Scientist: The binder covers a surface of a bacterial ThiS family protein made of exposed strands, the edge of a helix and neighbouring loops.

The target sequence is: MSIRVYLHKTHRQYVDDLESVEVTGRTVGECLQNLVQRYPQMAPALFGGGEKLHRTVEVYLNMQSTYPEELAKPTKSGDVIHITLLLAGG

The starting design, a 68-residue minibinder, is: ESREERLRREFAEARREAEEAQREFQREYPGHKVSRVIGRYNERSGHFEFVHYDKDGDLSFVYRERAQ

Folding the sequences together gives this model.
């Protein structure tokens, strides 16, 4: 019962230099919270000081964008999450 | 202008924005070279998105077009 989370290269230093980790969760948000619970240094990178995704973070679920739902997207065992960077106009 | 012509023009404009974003990204992260870019329309948001991959095939960054 696990979801695999792939980290951006600039974030891997916060997860023991691993390319990916396995987490549990019923939503993207729960998965990322469980990731941060295990690797607390990811918290500033993913969320800054708040509960929303940091404005520089983009999250993909099964290689598709989760924008605009993002943290609310449901997950199930076998799903794959990719954390990457976001640049947005305006 | 037909609908098709408008969409092509809007994509071209968004692509130019993405190319500028790529140059900005390369300045900030000079060791993270972009090797492939795929443009997509996100129907849920109504925006074009440009997915950038590095030479290892890893996601490097995503550019989302400015809201119109």
């Amino acid at each position: 019962m696990s979801i695999r989370v792939y980290l951006h290269k600039t974030h891997r230093q916060y997860v023991d230099d691993l390319e990916s980790v396995e987490v549990t969760g019923r939503t993207v948000g729960e998965c990322l919270q469980n990731l941060v619970q295990r690797y607390p240094q990811m918290a500033p990178a993913l969320f800054g000081g708040g509960e929303k995704l940091h404005r520089t973070v983009e999250v993909y679920l099964n290689m598709q964008s989760t924008y605009p739902e993002e943290l609310a997207k449901p997950t199930k065992s076998g799903d794959v999450i990719h954390i990457t960077l976001l640049l947005a106009g305006g | 202008e037909s609908r098709e012509e408008r969409l092509r023009r809007e994509f071209a404009e968004a692509r130019r924005e993405a190319e500028e974003a790529q140059r900005e990204f390369q300045r900030e992260y000079p060791g993270h070279k972009v090797s492939r870019v795929i443009g997509r329309y996100n129907e849920r948001s109504g925006h074009f998105e440009f997915v950038h991959y590095d030479k290892d095939g890893d996601l490097s960054f995503v550019y989302r077009e400015r809201a119109q």

How do they meet?

Colleague: The binder's third strand pairs with the target's last strand, binder V62 and R64 making backbone hydrogen bonds to target L85, L87 and G89. Nearby, binder aspartates form salt bridges with target K9 and R12. All structures and outcomes here come from computational prediction, not from measurement.

Scientist: Each candidate is built on the best design so far, the incumbent, and compared with it. What does L59F do, in the binder loop before the third strand?

Colleague: It makes the design less likely to bind, by the model. The leucine rests against target H82 and T84, and phenylalanine also reaches Y60 and M63. However, binder N42 and R44 lose hydrogen bonds to the backbone of target Y67, and R44 loses its salt bridge to target E69. Those losses may outweigh the added packing.

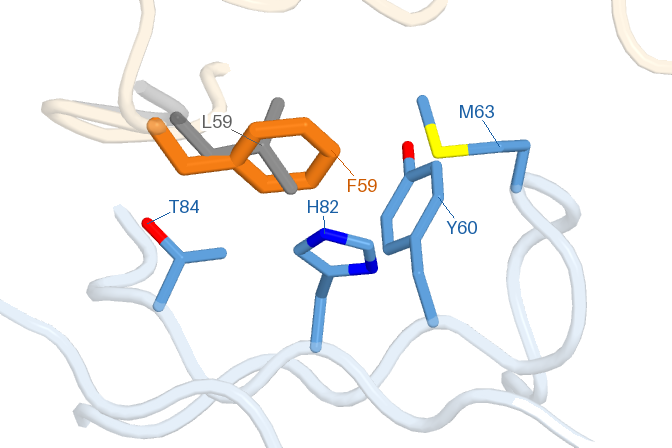
Binder edit L59F, with the old side chain in gray, the new one in orange, and target Y60, M63, H82 and T84 in blue. The close-ups each come from a single predicted structure, whose polar contacts are dashed; the text counts only contacts that most of the models share.

Scientist: And L59V, at the same spot?

Colleague: By the model, that candidate is far less likely to bind. It cannot be placed reliably on the target, so there are no new contacts to read. Valine may be too short to cover target H82 and T84 as leucine does.

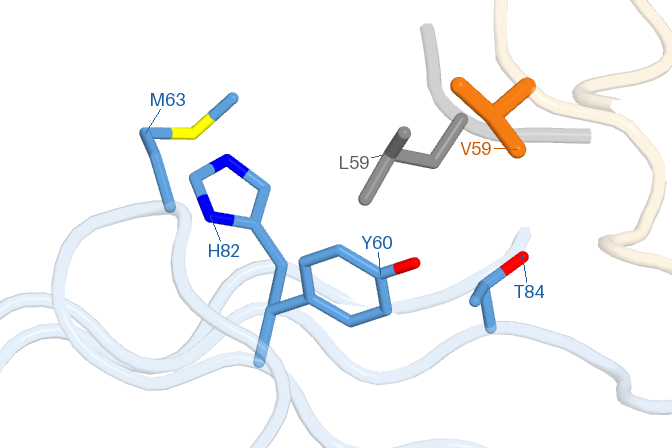
Binder edit L59V beside target Y60, M63, H82 and T84.

Scientist: What about Q22L in the binder's helix, together with R44E in a loop?

Colleague: The modelled chance of binding is about the same, and the start remains the incumbent. Position 22 makes no lasting target contact either way. Glutamate at 44 turns a likely repulsion from target K73 into a salt bridge and touches P68, but gives up arginine's bonds to target S65, Y67 and E69. The trade may simply be even.

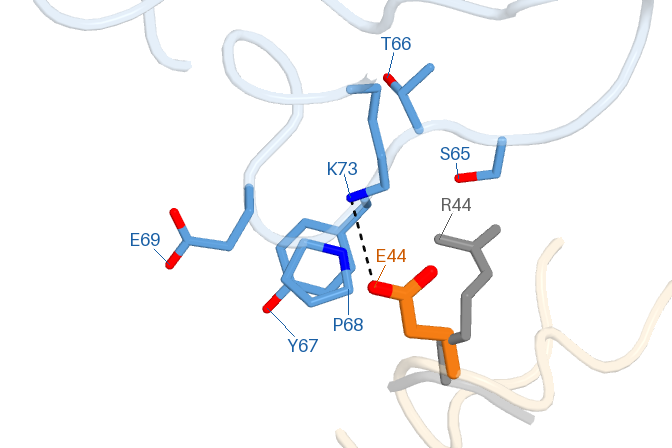
Binder edit R44E with target S65 through E69 and K73.

Scientist: How does V51L fare, in the binder's second strand?

Colleague: This candidate is far more likely to bind, by the model, and becomes the incumbent. Both side chains lie against target Y60, but leucine reaches farther and may fit the ring better. Binder E49 gains a hydrogen bond to that tyrosine, binder H47 meets target Y67, and the backbone of binder L59 bonds to target T84. Binder N42, R44 and S45 lose contacts, so the benefit may involve a wider resettling of the sheet.

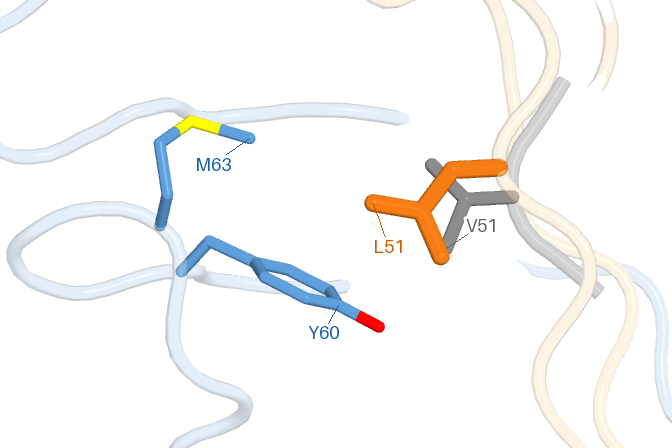
Binder edit V51L near target Y60 and M63.

Scientist: With L51 carried forward, what comes of L59I?

Colleague: Binding is about as likely as before, by the model, so leucine stays. Isoleucine keeps both the packing and the backbone bond with target T84, although binder S60 loses its own bond there. An equally large hydrophobic side chain seems to do the same job.

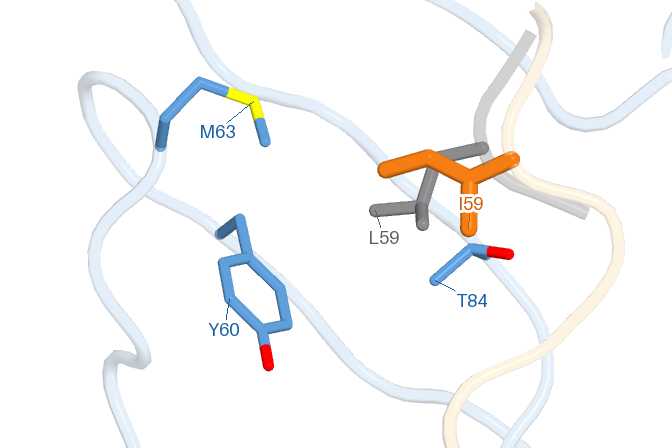
Binder edit L59I with target Y60, M63 and T84.

Scientist: Suppose the loop edit R44P comes with F61I in the third strand?

Colleague: The model makes that pair far less likely to bind. Binder F61 lies across target L85 and L87 with a backbone bond to T84, whereas isoleucine keeps only L87. Proline removes a marginal contact with target S65 and may constrain the loop. Binder R64 also loses its backbone bonds to target L87 and G89, suggesting frayed strand pairing, but neither edit can be blamed alone.

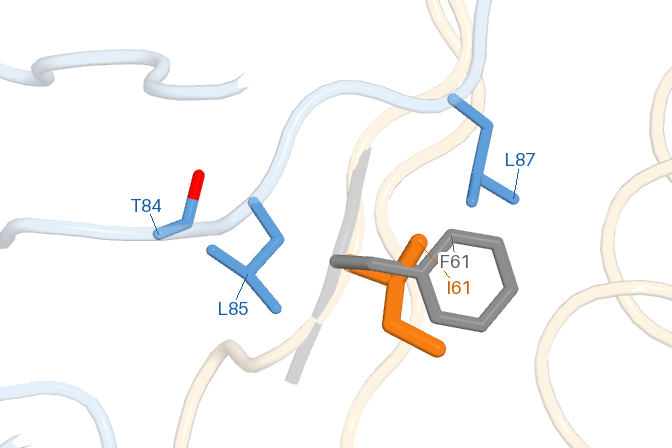
Binder edit F61I beside target T84, L85 and L87.

Scientist: What happens with R64I, farther along that strand?

Colleague: Binding becomes far less likely, by the model, and no dependable complex emerges. The arginine forms a salt bridge with target E58 while lying against Y67 and L86. Isoleucine could in principle keep the backbone pairing, so the missing charge and reach are plausible causes.

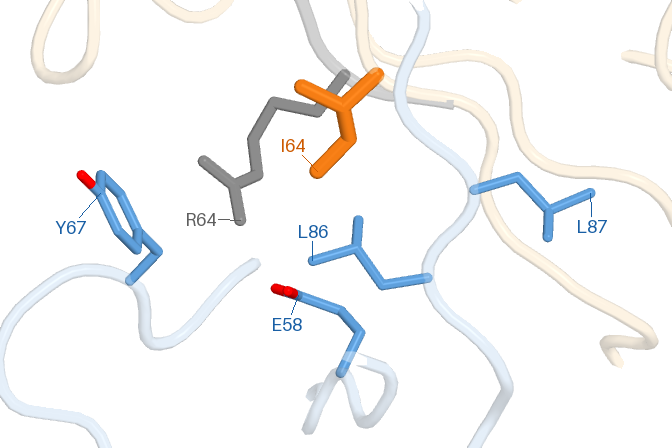
Binder edit R64I among target E58, Y67, L86 and L87.

Scientist: And its neighbour, E65D?

Colleague: That one is less likely to bind, according to the model. Glutamate only grazes target G89 and G90, aspartate grazes G89, and binder A21 gains contact with target L87. These contacts don't explain the drop, though aspartate is generally less suited to strands.

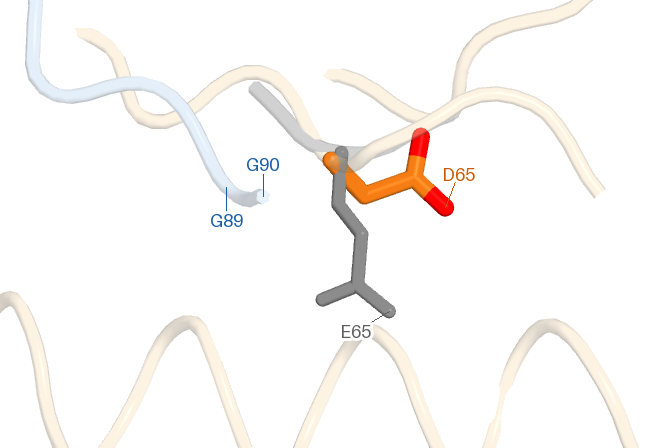
Binder edit E65D near target G89 and G90.

Scientist: What do the loop edits S45T and L59F do together?

Colleague: They give a candidate more likely to bind, by the model, and both enter the incumbent. Threonine settles against target Y67, which serine only brushes. Phenylalanine keeps the backbone bond to target T84 and extends the packing to Y60, M63 and H82. Since L59F alone is unfavorable in the starting design, its value may depend on binder L51 or T45, or the threonine may supply the gain.

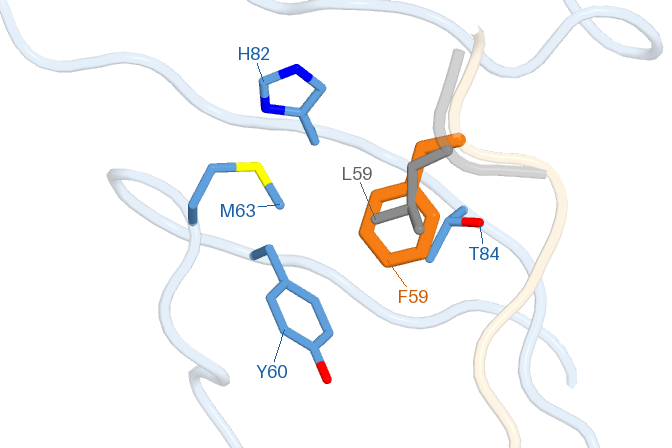
Binder edit L59F with target Y60, M63, H82 and T84.

Scientist: From there, what about Y29F and F59Y, also in loops?

Colleague: By the model, the result is far less likely to bind, and its placement is uncertain. One edit removes a hydroxyl from the ring lying on target T10 and L85. The other adds one to the ring among target Y60, M63, H82 and T84. Burying an unpaired hydroxyl could be costly, but the two effects cannot be separated.

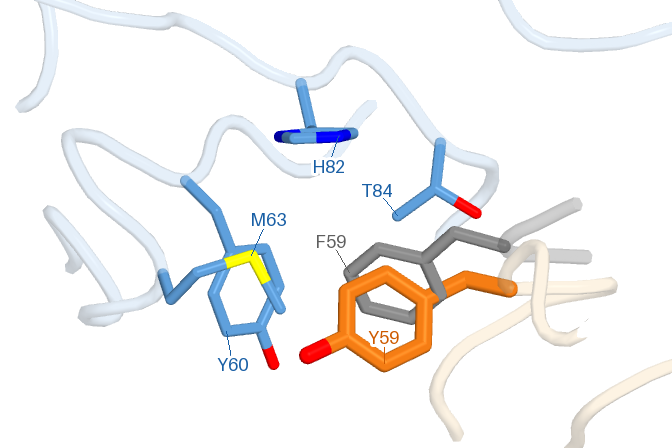
Binder edit F59Y beside target Y60, M63, H82 and T84.

Scientist: How about reversing a charge in the second strand with E49K?

Colleague: That leaves the design far less likely to bind, by the model, with no trustworthy arrangement on the target. In the incumbent, binder E49 hydrogen bonds to target Y60. Lysine cannot accept a hydrogen bond as glutamate does, which may account for the loss.

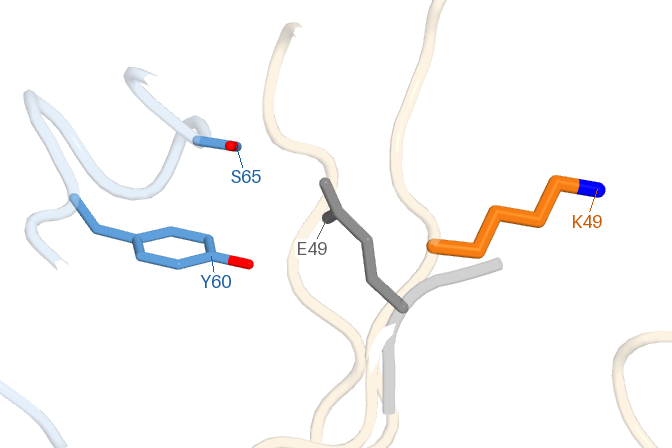
Binder edit E49K, overlaid on the earlier design's pose, with target Y60 and S65.

Scientist: And Y53A, in the same strand?

Colleague: The model finds it far less likely to bind and cannot settle on a complex. Binder Y53 only skims target M63, so direct contact hardly explains this. The ring may instead support the binder's own fold.

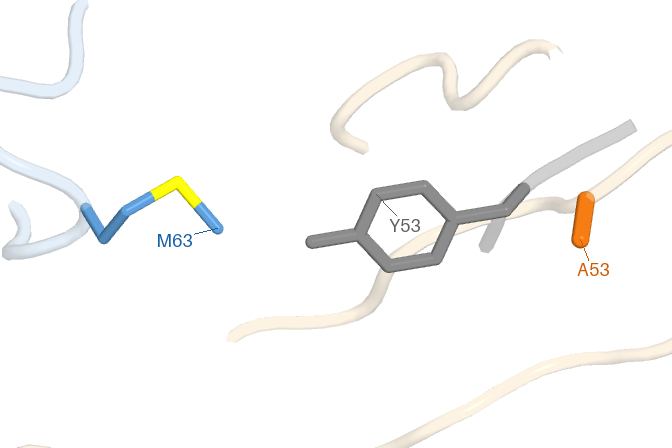
Binder edit Y53A next to target M63.

Scientist: What follows from F25Y in the helix plus S60L in the third strand?

Colleague: This candidate is more likely to bind, by the model, and takes over as incumbent. Tyrosine keeps the ring against target L87 and adds a hydrogen bond to target H8. Leucine retains the backbone bonds to target H8 and T84 and adds packing against K9, whose long hydrocarbon stem suits a nonpolar neighbour. Binder D56 and D58 lose their salt bridges to K9, apparently an affordable cost. Either edit, or both, could be responsible.

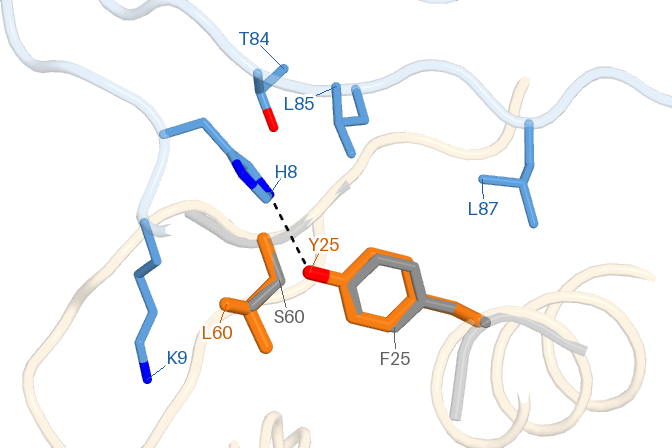
Binder edits S60L and F25Y with target H8, K9, T84, L85 and L87.

Scientist: What if that design takes the helix edit A21L along with L60G?

Colleague: It becomes far less likely to bind, by the model. Despite its size, L21 only brushes target L87 and A88, where alanine sits against L87. Glycine loses the packing on target K9 and trades the backbone bond to T84 for one to L85. The salt bridges to K9 return, but binder Y25 loses its bond to target H8. Crowding at the helix and a more flexible strand could each contribute.

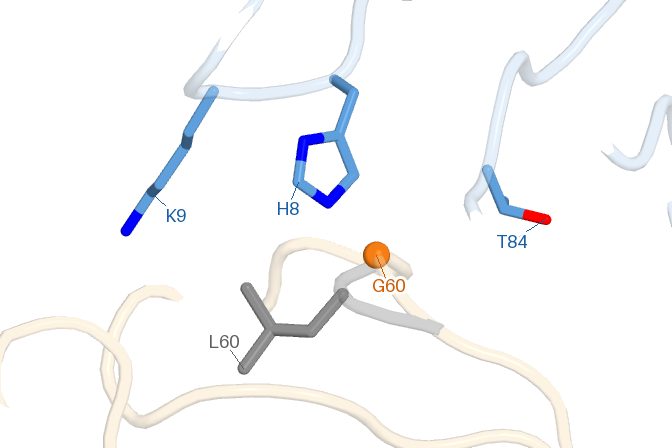
Binder edit L60G near target H8, K9 and T84.

Scientist: How do H32N, in a loop, and R66F, in the third strand, come out?

Colleague: Less likely to bind, by the model. Histidine rests on target K9, which asparagine scarcely reaches, while position 66 stays at the fringe of target Y67. Binder A21 and E24 also leave target L87, and Y25 loses its bond to target H8, so the helix may be less well seated.

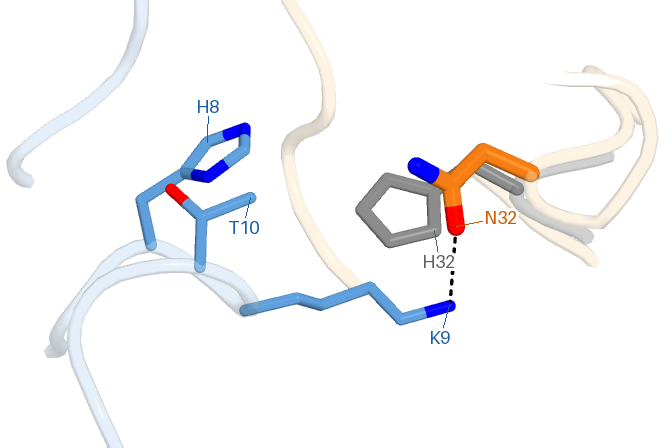
Binder edit H32N beside target H8, K9 and T10.

Scientist: What about the loop edit R44V with V62W in the pairing strand?

Colleague: Modelled binding is far less likely, and no reliable pose is found. Binder V62 fits against target E58, Y60 and L86 while its backbone pairs with L85 and L87, so tryptophan may pry the strands apart. R44V also removes the side chain that bonds to the backbone of target S65 and Y67, leaving the cause unresolved.

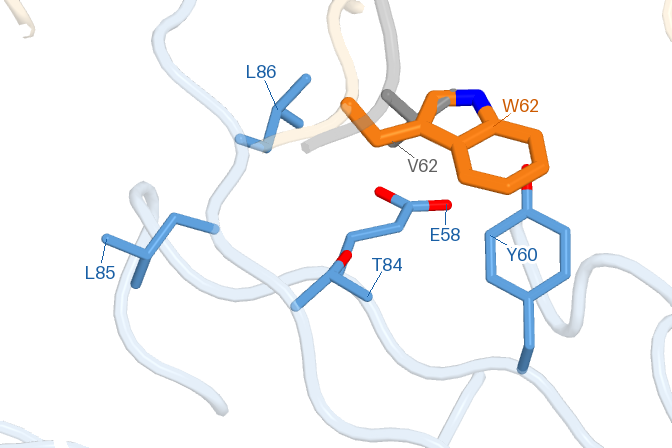
Binder edit V62W among target E58, Y60, T84, L85 and L86.

Scientist: And Y29I combined with R64L?

Colleague: The model rates this far less likely to bind, with no clear docking. The loop loses its aromatic ring against target T10 and L85, and the strand loses its charged partner for target E58. That agrees with R64I, although position 29 may share the blame here.

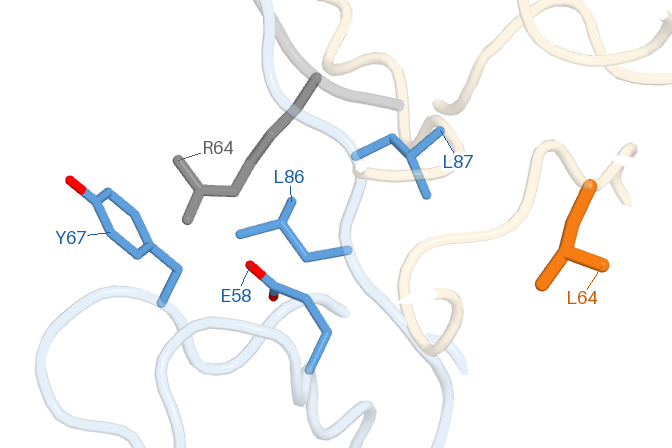
Binder edit R64L, overlaid on the earlier design's pose, with target E58, Y67, L86 and L87.

Scientist: What does R44K do alongside Y63A in the third strand?

Colleague: Together they make the design less likely to bind, by the model. Lysine keeps the charge but not arginine's hydrogen bonds to target S65 and Y67. Binder Y63 covers target L87, A88 and G89, whereas alanine hardly reaches L87. Binder R64 also loses its backbone pairing, so the tyrosine may help hold that end of the strand, though its effect is not isolated.

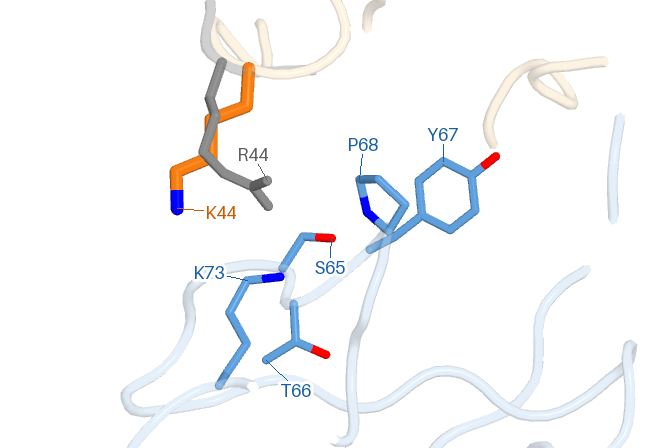
Binder edit R44K with target S65 through P68 and K73.

Scientist: Which design ranks highest overall?

Colleague: The incumbent carrying F25Y, S45T, V51L, L59F and S60L. By the model it is far more likely to bind than the start, and its interface is predicted with confidence.

Its sequence is: ESREERLRREFAEARREAEEAQREYQREYPGHKVSRVIGRYNERTGHFEFLHYDKDGDFLFVYRERAQ

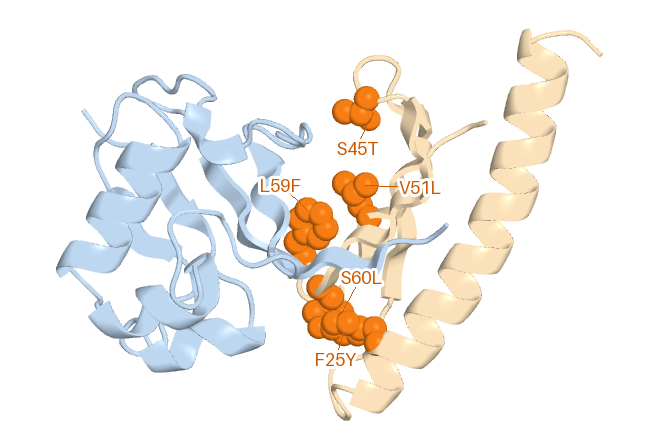
The whole final complex, with the target in pale blue, the binder in pale orange and the side chains that differ from the start as orange spheres.

Scientist: So what does this target want from a binder?

Colleague: The predictions favor a strand paired along target T84 to G89, with leucine at binder position 60, aromatic rings at 61 and 63 over target L87, a compact valine at 62, and arginine at 64 facing target E58. Around target Y60, they favor leucine at binder 51, the clearest single gain, and a hydrogen bond acceptor at 49. Binder 59 suits a sizeable hydrophobic residue, with phenylalanine favored only in the company of L51 and T45. Tyrosines at binder 25 and 29 cover the side near target H8 and T10.

The predictions disfavor aliphatic replacements at binder 64, lysine at 49, valine at 59, aspartate at 65 and alanine at 53, even though positions 53 and 65 hardly meet the target. From paired edits, and so with less certainty, they also argue against glycine at 60, great bulk at 62 and removing the rings at 61 or 63.